# A helical minibinder for ribosomal protein L7ae

The target was 50S ribosomal protein L7ae from Tumebacillus, a member of a family of small RNA-binding proteins.

Target sequence: MNDGRIYNLLGLAMRAGALTAGNDACMSSVRSGKAALAVIASDTGGNAKKKYADKCKHYGVPLVELGTKDSLGHAVGKAQNAILVLTDRGFAHRILQLTGENIGGEAH

The site combined a helical stretch near the target's N terminus (R5, N8, L9, G11, L12, R15, A16), a later helical stretch (G90, F91, R94), and the loop residues D3, G17 and D88.

The 78-residue starting binder: RRRDVYRFLYKIAVNGDPDDPEARRERRRQFRQYRDSEDFDEALRVLGRDLFEEFLEFFDEEDQRFLRDRFERYVRRQ

Predicted structure:
């Protein structure tokens, strides 16, 4: 419930054309500099988490761990989805604000 | 088209200053452009109640009443 705003913003970003879903498209966005924020489901396998953490660090893309494959999938109109990339800096900033407000994990 | 309505809403959510008079006038102009669009009601449903409540502070009292009435009709109907 406290994260409902985050999921609704993800759905809005998808509808605005500012969100990419799926492994290949997200990795391409991270490598190309189009990714403003990567979001990975908490129940994603450890190898995939490490892959995205390493790539996001290399390309300077913020990465947050949030939700589950089911909840991220639902937000974007799919059954499941492990990884999302926001390609708009405004949406990315707003999502980061909300994650820090709700999780207490924000570090400046 | 459809993305324009969603982009209008996102600009308020991420770039808005609710107290800036020039931004308020521009938002009102764009709101009037989009509010009769079929996509606007769906965009309100996607926005959800919590973001909707934050969204309202960017509008004057008259527009808030319109938005609340619209939100209750479209988000809660079956």
């Amino acid at each position: 419930m406290n994260d409902g705003r985050i999921y609704n913003l993800l759905g809005l970003a998808m509808r605005a054309g500012a969100l990419t879903a799926g492994n290949d498209a997200c990795m391409s966005s991270v490598r190309s500099g189009k990714a403003a924020l990567a979001v990975i489901a908490s129940d994603t396998g450890g190898n995939a988490k490490k892959k995205y953490a390493d790539k996001c660090k290399h390309y300077g893309v913020p990465l947050v761990e949030l939700g589950t494959k089911d909840s991220l999938g639902h937000a974007v109109g799919k059954a499941q989805n492990a990884i999302l990339v926001l390609t708009d800096r405004g949406f990315a900033h707003r999502i980061l604000q909300l994650t820090g407000e709700n999780i207490g994990g924000e570090a400046h | 088209r459809r993305r324009d309505v969603y982009r209008f809403l996102y600009k308020i959510a991420v770039n808005g200053d609710p107290d800036d008079p020039e931004a308020r006038r521009e938002r009102r102009r764009q709101f009037r452009q989009y509010r009769d669009s079929e996509d606007f009601d769906e965009a309100l449903r996607v926005l959800g109640r919590d973001l909707f409540e934050e969204f309202l502070e960017f509008f004057d009292e008259e527009d808030q009443r319109f938005l609340r009435d619209r939100f209750e009709r479209y988000v809660r109907r079956q």

All structures and binding outcomes here came from computational prediction, and none was measured. Each mutant was built from, and compared with, the best design up to that point, called the incumbent. The starting design had no reliable bound position on the target.

## Binder helices 1, 3 and 4

The first mutant changed Y to F at position 6 and Y to A at position 10, both in binder helix 1. Neither tyrosine had contacts that could be assigned. Predicted affinity stayed about level, and the starting design remained the incumbent. Removing a hydroxyl and a whole ring left the binder's placement just as uncertain.

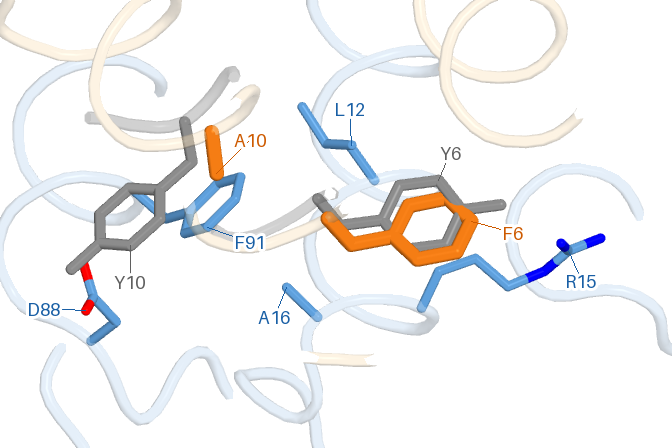
Y to F at position 6 and Y to A at position 10, with old side chains in gray, new ones in orange, and target L12, R15, A16, D88 and F91 in blue. Each close-up shows one of several predicted models, with close polar atoms joined by dashes; only those that persist from model to model count as bonds in the text.

Next came L to Y at position 47, in helix 3, and L to Y at position 51, in helix 4, neither with a known partner. Predicted affinity fell, and the pair was dropped. There was still no dependable complex to show whether either larger ring was responsible.

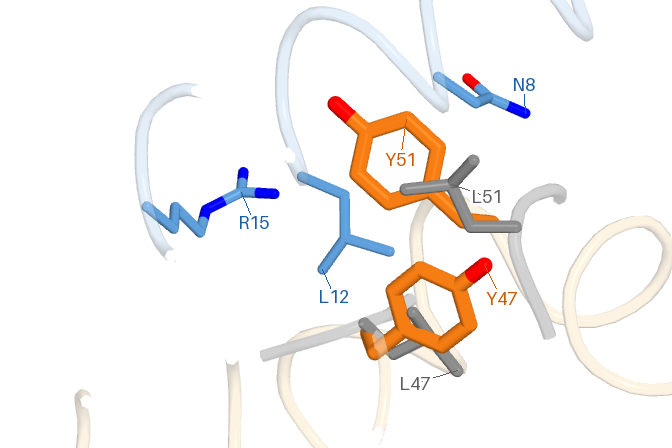
L to Y at positions 47 and 51 near target N8, L12 and R15, with the old binder overlaid on the new pose.

The change E to Q at position 42 neutralized a helix 3 glutamate whose contacts were also unknown. It lowered predicted affinity and was discarded. The binder again lacked a settled position.

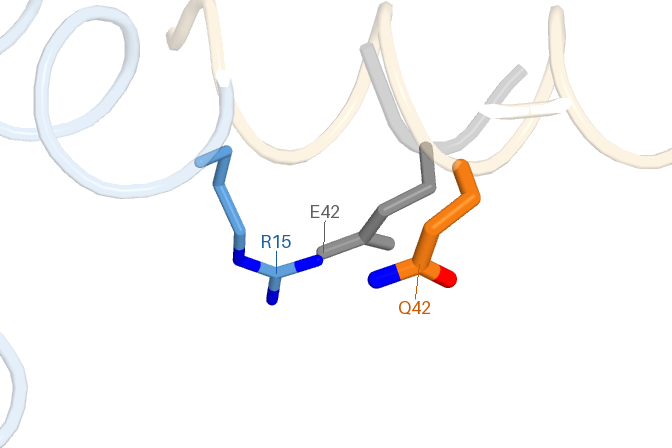
E to Q at position 42, shown with target R15.

The same glutamate was then made hydrophobic, E to L at position 42. Here too predicted affinity fell, with no trustworthy complex. Both rejected replacements removed a negative charge, which may have been useful against this arginine-rich site.

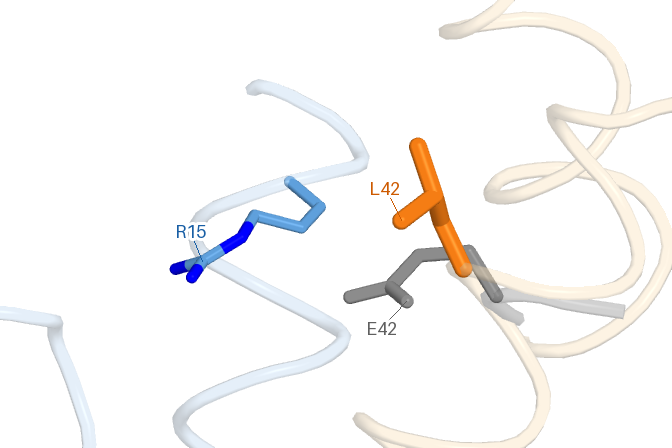
E to L at position 42, shown with target R15.

## Positions facing target R5, L12 and R94

In helix 1, A to I at position 13 put a branched side chain in place of a methyl group with no assignable partner. Predicted affinity rose, and this mutant became the incumbent. The binder now had a definable pose, with I13 grazing target L9 and R94. Extra hydrophobic surface may have helped seat the helix, though such light contacts were only a partial explanation.

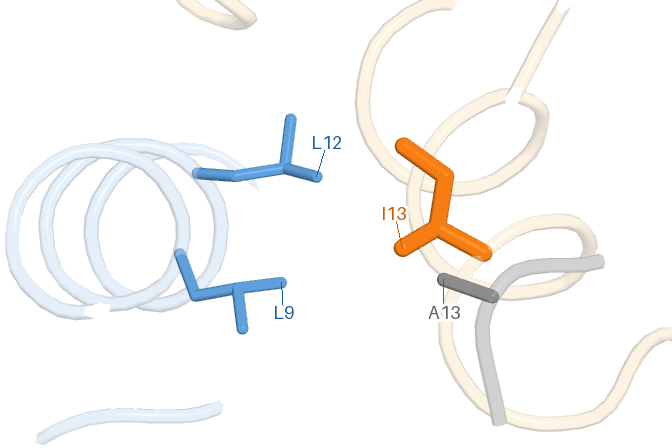
A to I at position 13, with target L9 and L12.

Binder E54, in helix 4, formed salt bridges with target R5 and R94. The change E to D at position 54 kept its charge but shortened it by one methylene. Predicted affinity fell, and E54 was retained. The mutant had no dependable pose, suggesting that the carboxylate needed glutamate's reach to engage the arginines.

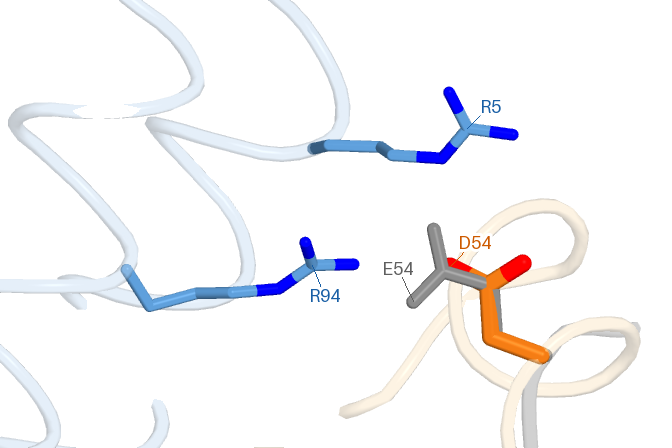
E to D at position 54, with target R5 and R94.

The next change, V to L at position 46, enlarged a helix 3 residue that lay against target L12 and R15. Predicted affinity was essentially unchanged, so the valine stayed. L46 touched R15 but not L12. Binder Y6 gained a hydrogen bond and binder E42 a salt bridge, both to target R15, while binder L51 lost contact with target N8. These gains and losses plausibly cancelled.

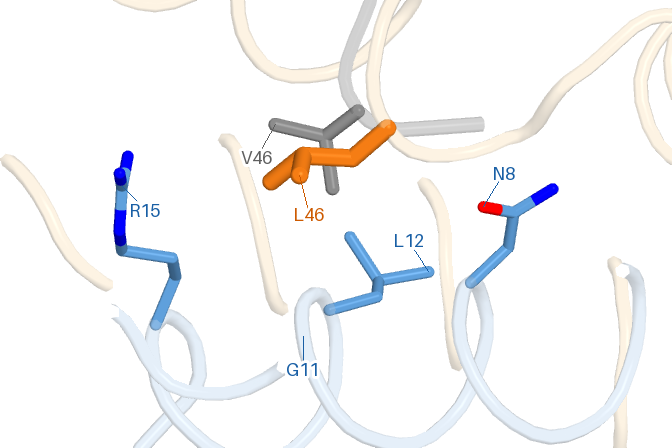
V to L at position 46, with target N8, G11, L12 and R15.

One mutant combined N to H at position 15, in helix 1, with D to E at position 50, in helix 4. Binder N15 had only brushed target G90, and binder D50 had rested against target R5. Predicted affinity rose sharply, and both changes were carried forward. H15 hydrogen-bonded to target D88. E50 kept the contact with R5, added a salt bridge to it, and hydrogen-bonded to target N2. Binder Y10 also gained contact with target A13. Each new side chain seemed to reach a polar partner that its predecessor had missed, but their shares of the gain could not be separated.

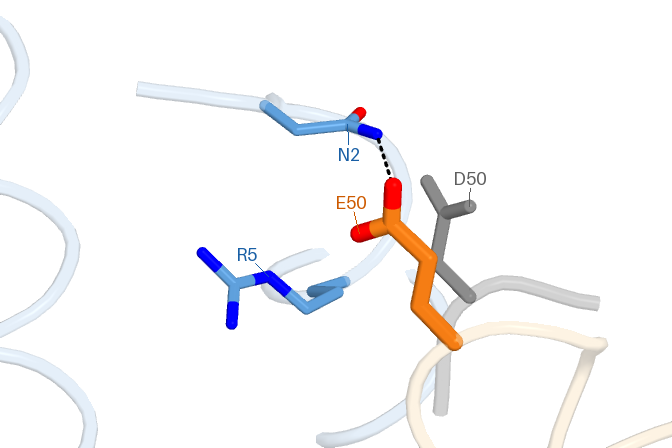
D to E at position 50, with target N2 and R5.

## The hydrophobic patch around target L12 and F91

Helix 1 then received L to G at position 9 and Y to F at position 10. Binder L9 had leaned on target L12. Binder Y10 had covered target L12, A13, A16, A18 and F91 and hydrogen-bonded to D88. Predicted affinity dropped steeply, and the incumbent stood. No reliable pose survived. Glycine tends to destabilize helices and phenylalanine lacks tyrosine's hydroxyl, so either change, or both, could have contributed.

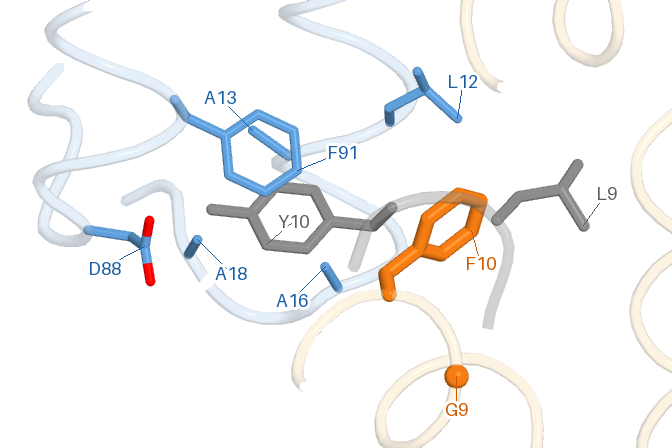
L to G at position 9 and Y to F at position 10, with target L12, A13, A16, A18, D88 and F91.

The change Y to A at position 10 was then made alone, removing the ring with that broad footprint and its hydrogen bond to target D88. Predicted affinity rose, giving a new incumbent. A10 touched just target L12 and F91, and binder H15 now also lay against D88. A small, helix-favoring residue may have let helix 1 sit more comfortably, despite making fewer contacts. This change had brought no gain in the first mutant, where it accompanied F6 in a binder without a settled pose.

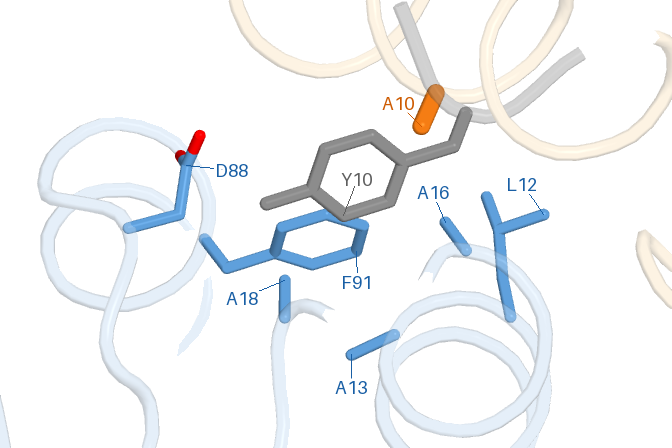
Y to A at position 10, with target L12, A13, A16, A18, D88 and F91.

Binder L47 made a backbone hydrogen bond with target N8. With L to T at position 47, predicted affinity fell, and the leucine was kept. T47 only skimmed target N8 and L12, the hydrogen bond was gone, and binder A10 lost contact with L12. Threonine is smaller and less suited to helices, so it may have shifted helix 3 and loosened the neighboring interface.

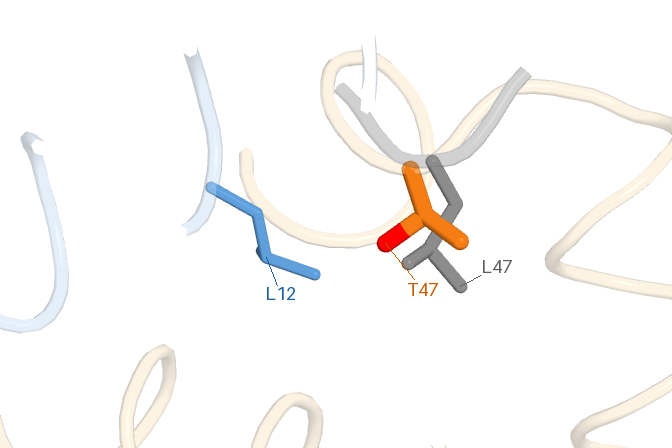
L to T at position 47, with target L12.

Three changes came together: R to W at position 3, E to M at position 50, and L to V at position 51. Binder R3, in helix 1, had lain against target A16 and G17, E50 had been salt-bridged to target R5, and L51 had nestled among target R5, N8 and L9. Predicted affinity declined, and none was adopted. W3 made only glancing contact with target R15, M50 touched R5 without a charge to pair with it, and V51 reached R5 alone. Binder L47 gained contact with target L12, but binder R7 lost a hydrogen bond to the backbone of target A16. Any of these losses could have mattered.

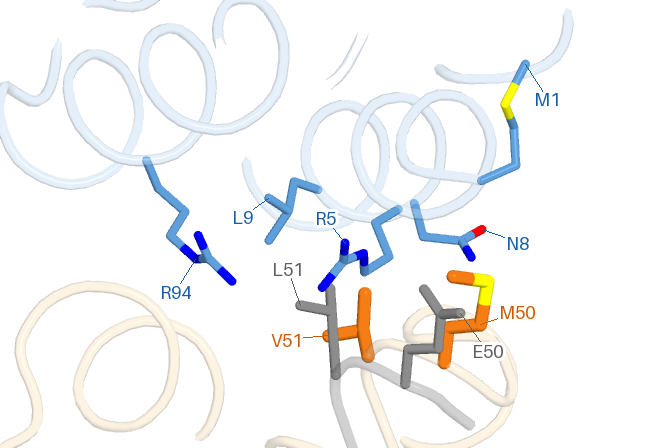
E to M at position 50 and L to V at position 51, with target M1, R5, N8, L9 and R94.

The change A to I at position 10 added bulk where alanine met target L12 and F91. Predicted affinity fell, so A10 stayed. Isoleucine touched the same residues, while binder H15 shifted its packing from target D88 to G90. The branched side chain probably nudged helix 1 without finding new partners, consistent with limited room here.

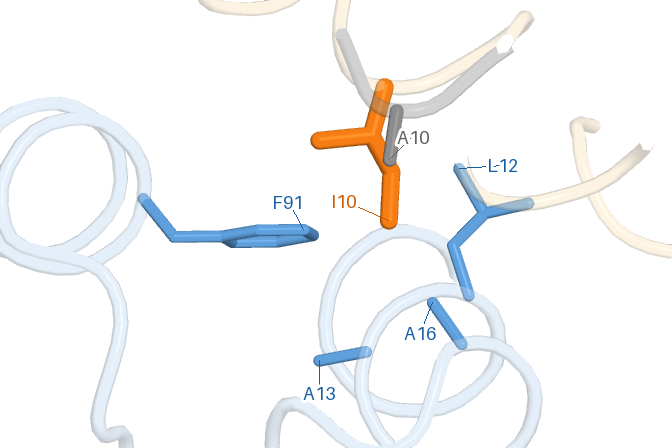
A to I at position 10, with target L12, A13, A16 and F91.

## Helix 1 and positions outside the interface

The following mutant carried R to S at position 1 and G to L at position 16, both in loops, plus R to A at position 27 in helix 2. None of the old residues touched the target consistently. Predicted affinity rose, and all three changes entered the incumbent. The new residues made no lasting contact either, though binder I13 settled against target L12 and binder H15 lost its packing against D88. The contacts did not clearly explain the gain. Less positive charge facing a basic site, or a stiffer loop, were possible causes.

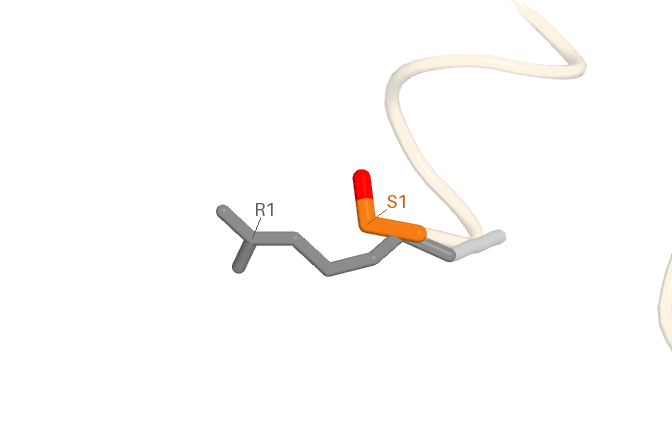
R to S at position 1, with no target residue near enough to draw.

The change L to G at position 9 was paired with L to M at position 67, in helix 5. By now binder L9 only grazed target L12, and L67 had no regular target contact. Predicted affinity fell, and both leucines were retained. G9 still grazed L12 and M67 stayed clear of the target. Both mutants containing G9 had fared worse, which fitted a weakened helix 1, although that change was never tested alone.

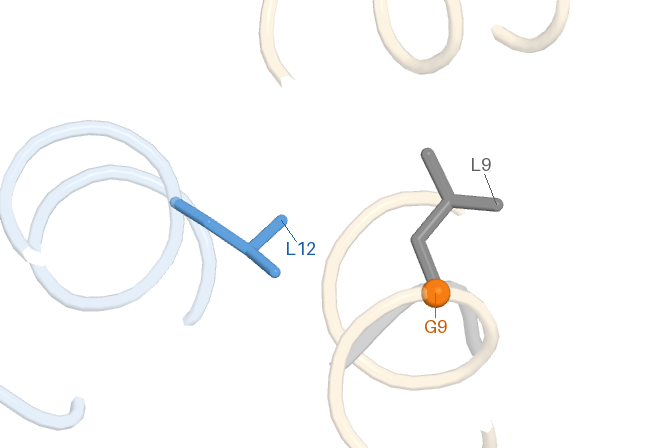
L to G at position 9, with target L12.

Another mutant joined R to Q at position 7, A to V at position 10, and L to A at position 51. Binder R7 had touched target A16, A10 had met target L12 and F91, and L51 had contacted target R5, N8 and L9. The fall in predicted affinity was large, and the mutant was set aside. Q7 kept its contact and added a hydrogen bond to the A16 backbone, and V10 kept alanine's partners, but A51 no longer engaged the target. Binder I13 lost target L12, binder V14 lost target R94, and the salt bridge from binder E50 to target R5 broke. A gap at position 51 and crowding at position 10 were both plausible contributors.

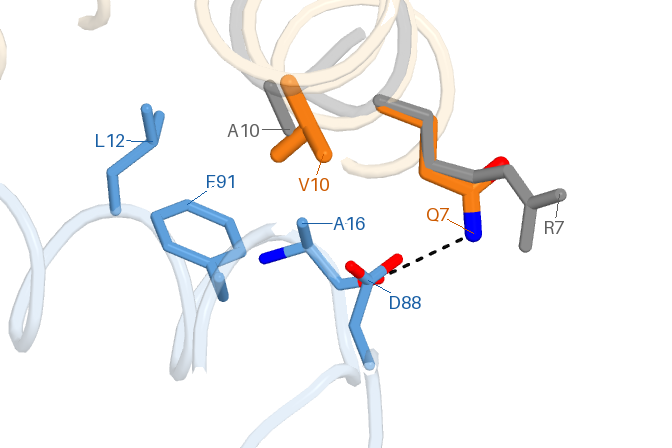
R to Q at position 7 and A to V at position 10, with target L12, A16, D88 and F91.

In helix 2, A to H at position 23 altered a residue with no persistent target contact. Predicted affinity held steady, and the incumbent was kept. H23 also stayed out of the interface, probably explaining the lack of effect.

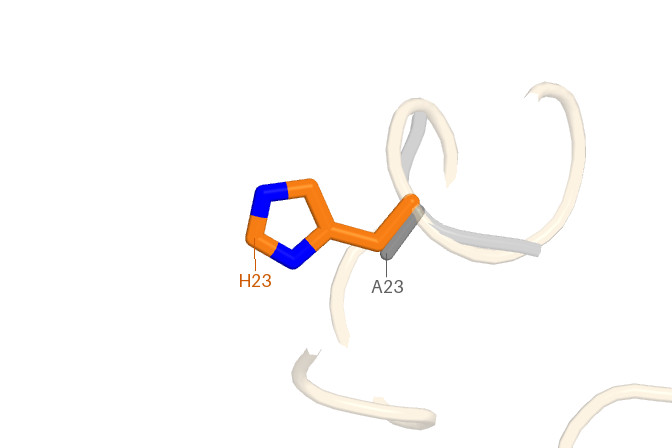
A to H at position 23, with no target residue within drawing range.

The changes E to P at position 38, in a loop, and A to M at position 43, in helix 3, likewise involved residues without stable target contacts. Predicted affinity fell, and neither was kept. Neither new residue engaged the target, so contacts offered no explanation. A disturbance of the binder's own fold was possible.

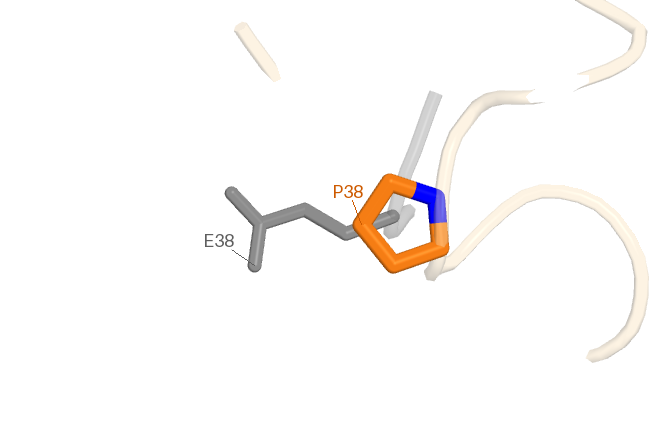
E to P at position 38, with no target residue close by.

## The whole complex

The best design differed from the start by S1, A10, I13, H15, L16, A27 and E50. Its predicted affinity was far higher, and its interface was modelled with confidence.

Final sequence: SRRDVYRFLAKIIVHLDPDDPEARREARRQFRQYRDSEDFDEALRVLGRELFEEFLEFFDEEDQRFLRDRFERYVRRQ

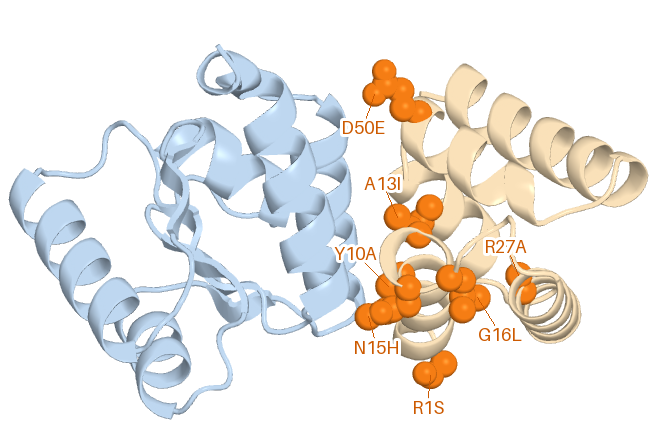
The final complex, with the target in pale blue, the binder in pale orange, and side chains that differ from the start as orange spheres.

## What L7ae wants from a binder

The predictions favor a hydrophobic center flanked by polar contacts. Binder Y6, A10, I13 and V46 surround target L12, while A10 and V14 meet target F91. Position 10 does best with small alanine and position 13 with the larger isoleucine. Leucine is preferred at 47, and at 51, where it fits among target R5, N8 and L9.

At the edges, the predictions favor glutamate's length and charge at binder positions 50 and 54, with E50 pairing with target R5 and E54 with both R5 and R94. Binder H15, which arrived together with E50, hydrogen-bonds to target D88. Binder R3 hydrogen-bonds to the backbone of target R15 and, with R7, lies against target A16.

The predictions argue against shortening E54, putting threonine at 47 or isoleucine at 10, and, in the starting design at least, neutralizing E42. Glycine at 9 and smaller residues at 51 also look unfavorable, though they appeared only alongside other changes.